# Reshaping a minibinder against an archaeal N-acetyltransferase

Our target was an N-acetyltransferase from an uncultured Methanobrevibacter species. The site comprised one face of a helix, the neighbouring strands and nearby loops.

Target sequence: MKNLNEDHNLDDFECESKDLTNFLKKDALIQQDMNLNLTHLVICDGTVVGYVSILTDTMKLKILEDKETKDKILGKLNISENNVMPAIKIGRFAIDKRYAHKGLGNHVFRNVLLSILDISQNIVGLRFITVDAYASAFGFYVDKNKFKYLKNDQKYVDDIDTIIKKDPERSFSLYKDIKSI

The starting minibinder, 67 residues long: QRELMFREFRKLRDVLYEIRDEIRRERLEEAREEGDEELAEALEELLAQDPPADSVSFSLFENFENQ

Structure prediction before any mutation:
Amino acid sequence: MKNLNEDHNLDDFECESKDLTNFLKKDALIQQDMNLNLTHLVICDGTVVGYVSILTDTMKLKILEDKETKDKILGKLNISENNVMPAIKIGRFAIDKRYAHKGLGNHVFRNVLLSILDISQNIVGLRFITVDAYASAFGFYVDKNKFKYLKNDQKYVDDIDTIIKKDPERSFSLYKDIKSI
Amino acid sequence: QRELMFREFRKLRDVLYEIRDEIRRERLEEAREEGDEELAEALEELLAQDPPADSVSFSLFENFENQ
């Protein structure tokens, strides 16, 4: 993966989401220049086939569904569940629709998770990985990659198939414990 | 674990090589239709090459190439 710069040709990139396509073409370089996130490109022969944008995040312990993890942290650190935990956010992740085959998306995402694990062990402390996922991508994050949803979203998750049909770009806040990778 | 990272990187690399070859074949067909014989011959040579040796640093594959 390469860091986005001014010289990259983004003209032909298109994924299934117009929002994710427009982010790469219109917003990513500007936000990166302002240090609001970093965009990493997946490139084959100068063709951009995918990208991931990452930034910092925080999570309050009280919103976690995983009670066992929450209780362990609270017990060891003698802190309130209102305390924030350090996280890294995968703000955007997309594969060009022409190349969304052979498991490319899965392999890119798996490598991103392992790279974040390496960052957490060698560069900067972080405990959680977060995403704001479209309902249409719920199966990818929750079922395939074992991300968890927020406790208060249970009623919407119970109805996820309906939401996918009626509002596929409805956003869900999801998380993964770095220890579960 | 570096071993796990390296294995998963190789899987991604292999998929990227297959996609690269798909892109090259598409460009080859376009070059032939446009009569650009010089480009067509270059693409045919690239498609005939064996995959590169497995020598790239795991954590910096993309960044290593930019050095």

The binder laid its first helix across this site, with Leu12, Val15, Leu16 and Ile19 forming a nonpolar face. All the structures and changes in binding here came from computation, not experiment. Each step mutated the best design so far, which we will call the template.

## Step 1: L12F and E22I

This pair was predicted to impair binding. Binder Leu12 had rested on target His107, Val108 and Asn111, and phenylalanine also reached Val42 and Leu104. Replacing binder Glu22, however, removed a hydrogen bond to target His101 and a salt bridge to Lys102. Either the ring's bulk or the lost polar contacts could have been responsible, and the template stayed.

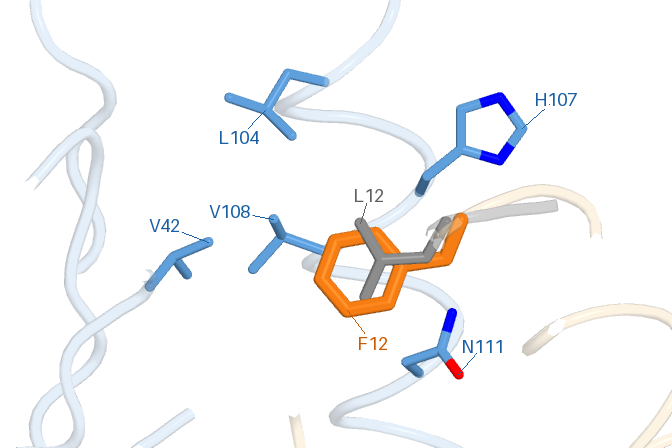
L12F near target Leu104, His107 and Asn111, with the old side chain gray, the new one orange and target residues blue. The close-ups each come from a single predicted structure, whose polar contacts are dashed; the discussion ignores those that don't recur across predictions.

## Step 2: Q1L

This mutation was expected to help. Glutamine at the binder's tip had no lasting partner, whereas leucine lay against target Leu117 and Asp118, plausibly extending the nonpolar cover along the target helix. Leu1 entered the template.

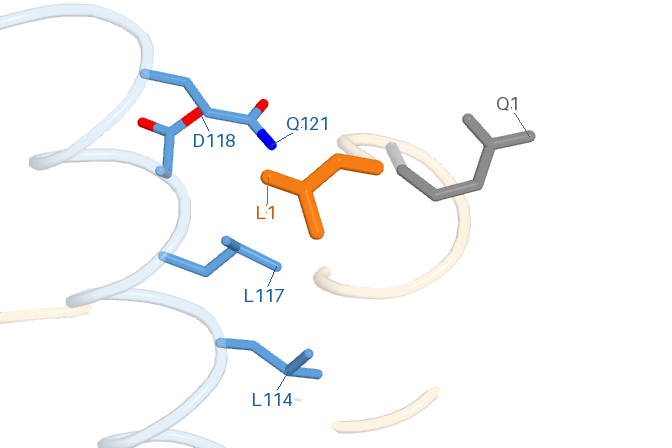
Q1L beside target Leu114, Leu117, Asp118 and Gln121.

## Step 3: V15H, L16I and Y17L

The result was superior by the score. Like valine before it, binder His15 touched target Leu104 and His107, but it also reached Gly103 and hydrogen-bonded to His107 and the Lys102 backbone. Binder Ile16 kept target Cys44, Val49 and Leu104 while losing Tyr99, and binder Leu17 only grazed Cys44. Histidine's polar ring offered the likeliest explanation, though it was not tested alone. All three mutations were carried forward.

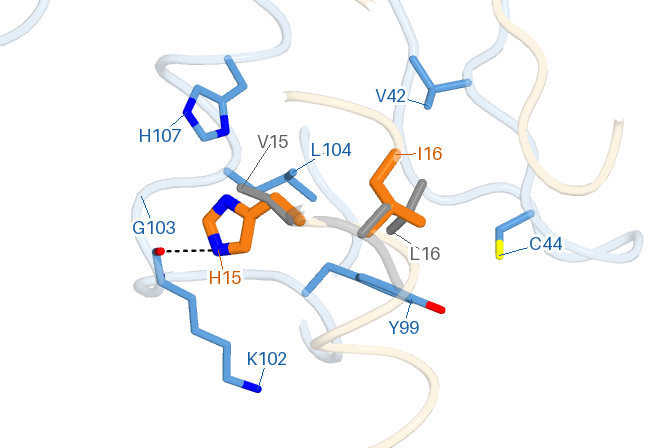
L16I and V15H with target Cys44, Tyr99, Lys102, Leu104 and His107.

## Step 4: S55A and E62L

Predicted binding was essentially unchanged. Binder Ala55 lost serine's side-chain hydrogen bond to target Asp45 but preserved the bond between their backbones. Binder Leu62 gave up glutamate's packing and hydrogen bond with target Met1. The lost contacts seemed dispensable, and neither mutation was kept.

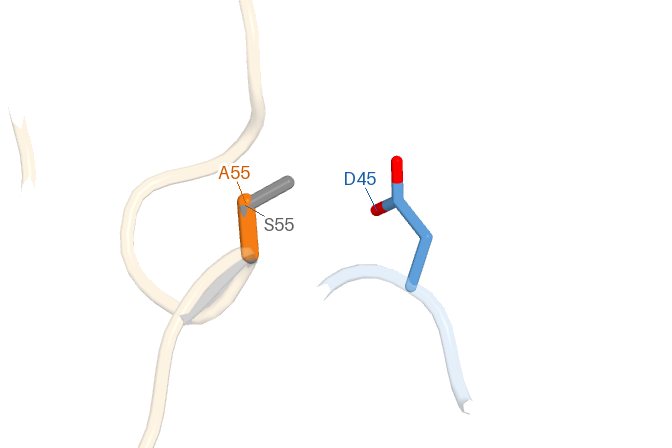
S55A next to target Asp45.

## Step 5: E8D, F9I and E62A

Together, these were expected to hurt badly. Binder Asp8 traded glutamate's backbone hydrogen bond to target Asn111 for a hydrogen bond to His107 and a salt bridge to Arg110. Binder position 9 also lost its backbone bond to Asn111, and Ala62 let go of target Met1. The helix may have sat less well against Asn111, despite its new polar contacts. The template stood.

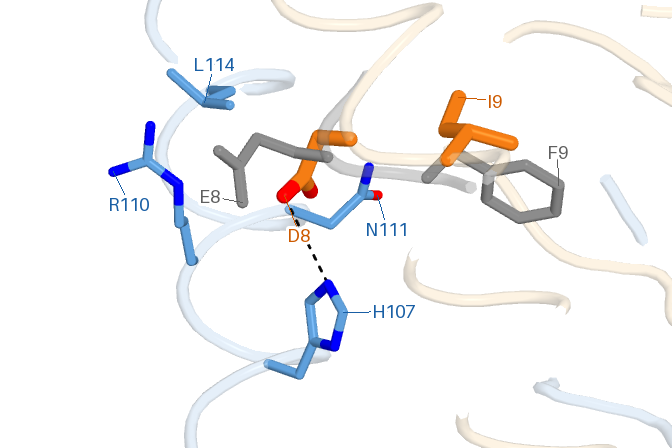
E8D and F9I facing target His107, Arg110, Asn111 and Leu114.

## Step 6: L1Q, I16L and E65L

By the score, this design was about level with the template, which remained in place. Binder Gln1 lost target Leu117 and Asp118, binder Leu16 regained target Tyr99, and position 65 had no stable contact either way. Undoing step 2 might have carried a cost, so other changes perhaps compensated, including a new hydrogen bond from binder Gln67 to target Asp118.

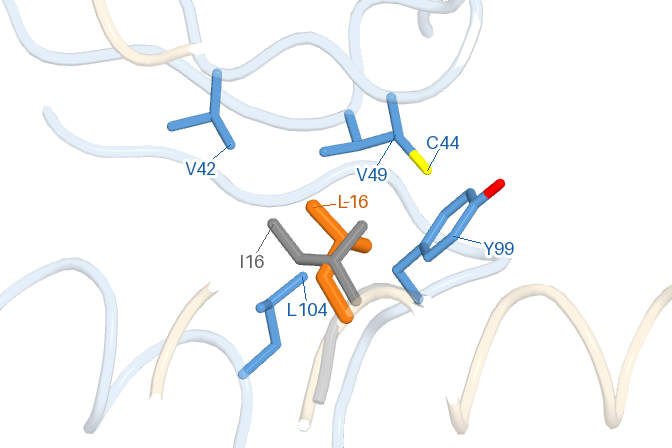
I16L among target Val42, Cys44, Val49, Tyr99 and Leu104.

## Step 7: E62K

Reversing this charge was expected neither to help nor to hurt. Lysine lost the contacts that binder Glu62 had made with target Met1, suggesting, as in step 4, that they contributed little. The template kept its glutamate.

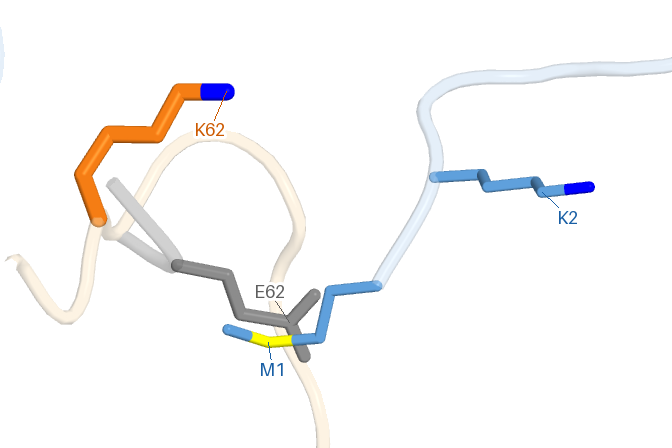
E62K near target Met1 and Lys2.

## Step 8: E8S, R20F and F58I

This combination was far inferior by the score and was dropped. Binder Phe58 had nestled between the target's strands and helix, against His40, Leu41, Val42, Val52, Asn111 and Val112. Isoleucine touched only target Met1. Binder Ser8 lost packing against target Arg110 and Leu114, while binder Phe20 exchanged a salt bridge to target Asp45 for wider packing. Vacating the Phe58 pocket was a plausible cause, although the three effects could not be separated.

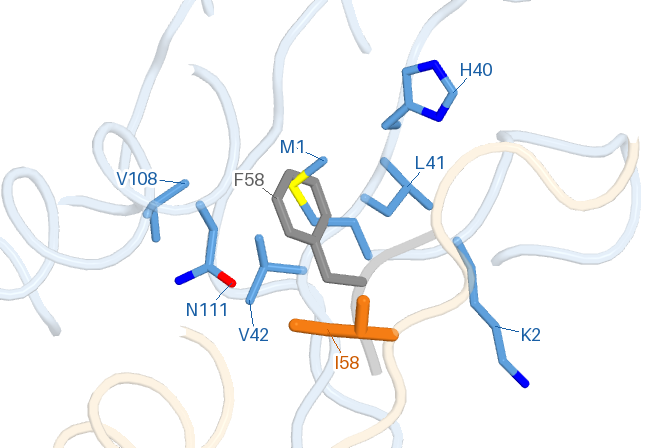
F58I with target Met1, His40, Leu41, Val42 and Asn111.

## Step 9: I16M

Methionine was predicted to impair binding. It retained isoleucine's contacts with target Cys44, Val49 and Leu104 and added Val42 and Tyr99, so touching more residues was not enough. Binder His15 lost its hydrogen bond to target His107, hinting that the longer, flexible chain disturbed its neighbour, though that bond had also vanished in step 6 without a net penalty. Ile16 stayed.

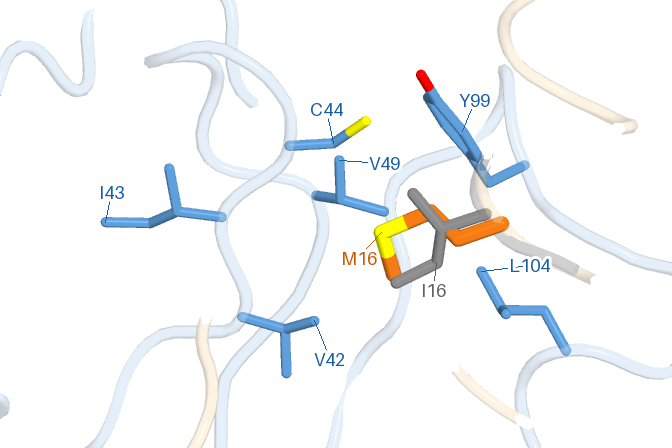
I16M surrounded by target Val42, Cys44, Val49, Tyr99 and Leu104.

## Step 10: F9G, S57A and S59A

These mutations were predicted to impair binding severely, and none was kept. Binder Gly9 and Ala57 preserved backbone hydrogen bonds to target Asn111 and Ile43, respectively. Binder Ala59 lost serine's packing on target Lys2, its hydrogen bond to His40 and its backbone pairing with Leu41. That may have loosened the grip on the target strand, while glycine may have destabilized the binder's helix.

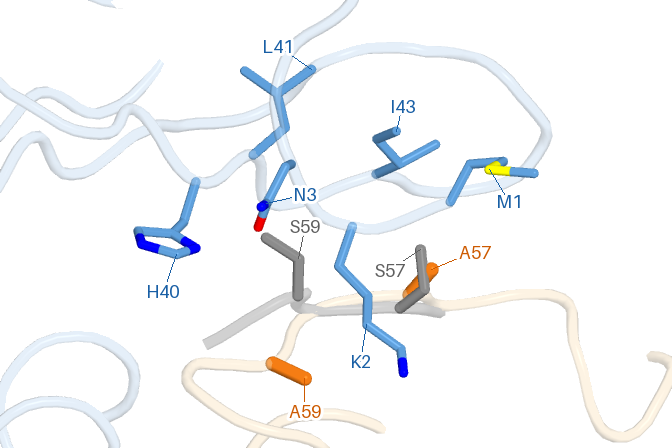
S59A and S57A alongside target Lys2, His40, Leu41 and Ile43.

## Step 11: F9N, S57I and F58Y

The design was inferior by the score. Binder positions 9 and 57 again held their backbone bonds, and Ile57 added contact with target Lys2. Binder Tyr58, though, retained only target Val42 and Asn111 from phenylalanine's pocket. A hydroxyl may have fitted poorly in that largely nonpolar space, but losing Phe9 could also have mattered. The template was unchanged.

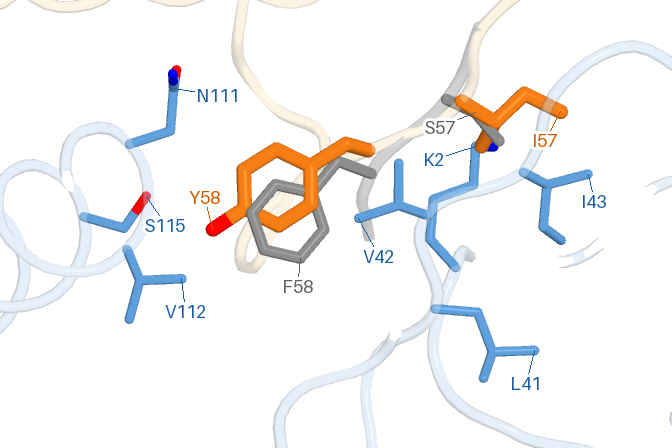
F58Y and S57I with target Lys2, Val42, Ile43, Asn111 and Val112.

## Step 12: F64L and Q67R

This pair was predicted to improve binding. Binder Phe64 had leaned on target Asp118, whereas leucine settled against Ser115 and Ile119. Binder position 67, previously unengaged, now formed a salt bridge with target Asp118 and touched Asn122. The chemistry appeared better matched, with leucine meeting isoleucine and arginine meeting an acid, though neither was tested separately. Both joined the template.

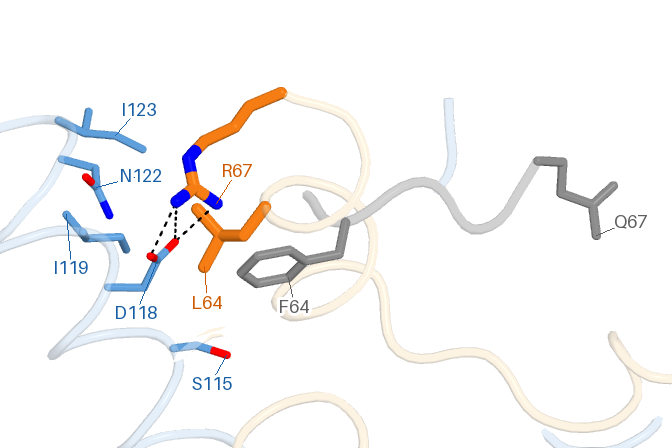
F64L and Q67R near target Ser115, Asp118, Ile119 and Asn122, with the old binder laid onto the new pose.

## Step 13: F9V, L60F and R67S

The three were expected to hurt greatly and were discarded. Binder Phe60 reached target Ile54 and Ile119 but lost leucine's contact with Val112 and its backbone hydrogen bond to His40. Binder Ser67 surrendered the salt bridge to target Asp118. Binder Val9 kept its backbone bond to target Asn111, so any cost there was less visible. The larger ring and the missing charge were both plausible causes.

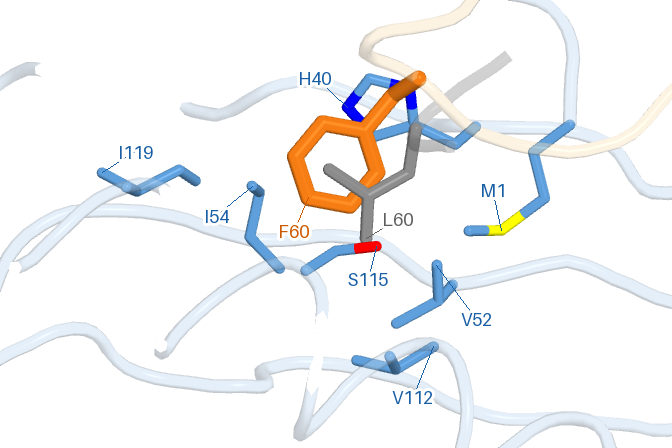
L60F among target His40, Ile54, Val112, Ser115 and Ile119.

## Step 14: L12Y

On its own, this mutation was far inferior by the score. Tyrosine gained a hydrogen bond to target Asn111 but lost Leu104, and the backbones of binder Glu8 and Phe9 both lost their bonds to Asn111. The ring probably disturbed the seating of the helix, which would also fit the result with phenylalanine in step 1. Leu12 stayed.

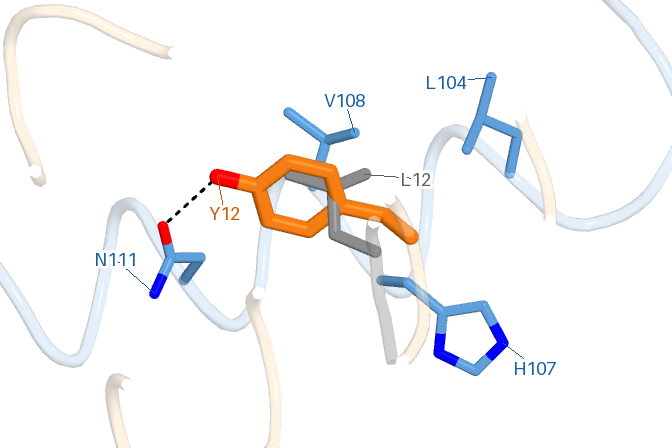
L12Y against target Leu104, His107, Val108 and Asn111.

## Step 15: L1N, H15Y and L64A

This set was expected to hurt. Binder Asn1 lost target Leu117 and Asp118, and binder Ala64 lost target Ser115 and Ile119. Binder Tyr15 still bonded to the target's Lys102 backbone but lacked histidine's hydrogen bond to His107. Reduced packing near both ends of the binder may have contributed, and the template was retained.

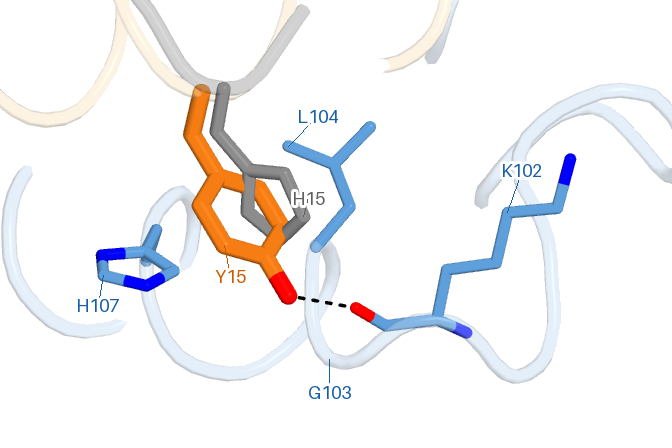
H15Y beside target Lys102, Gly103, Leu104 and His107.

## The final design and what the target wants

The best design came from step 12 and carried Q1L, V15H, L16I, Y17L, F64L and Q67R. It was far superior to the start by the score, and its interface was modelled with confidence.

Final sequence: LRELMFREFRKLRDHILEIRDEIRRERLEEAREEGDEELAEALEELLAQDPPADSVSFSLFENLENR

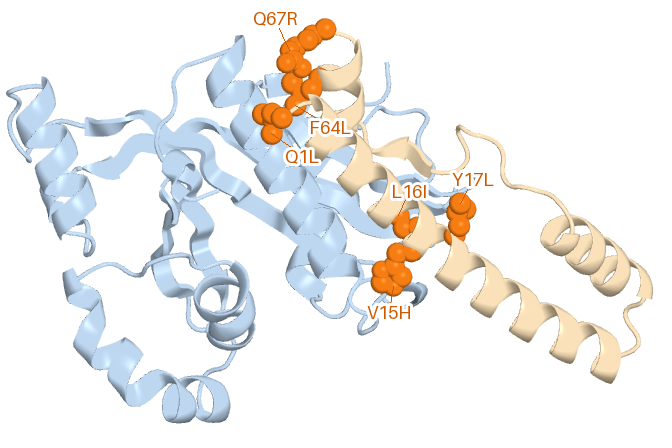
The final complex, with the target pale blue, the binder pale orange and side chains that differ from the start as orange spheres.

So what did the predictions favor? Along the binder's first helix, they favored moderately sized aliphatic side chains: leucine at 12 against target His107 and Val108, and isoleucine or leucine at 16 against target Cys44 and Val49. Histidine at 15 supplied hydrogen bonds, and leucine at 1 extended the packing. Every design that replaced binder Glu8 or Phe9 fared worse, although always alongside other mutations.

In the binder's strand and last helix, the favored arrangement, inferred from combined mutations, paired the backbone with target Ile43 and Asp45, seated Phe58 between the target's strands and helix, and kept Ser59 and Leu60 by target His40. It ended with aliphatic Leu64 on target Ile119 and positive Arg67 at target Asp118. Binder positions 55 and 62 appeared tolerant.

The predictions argued against aromatic rings at binder position 12 and methionine at 16 and, less directly, against replacing Phe58 or enlarging Leu60. New contacts often failed to pay when established ones were lost with them.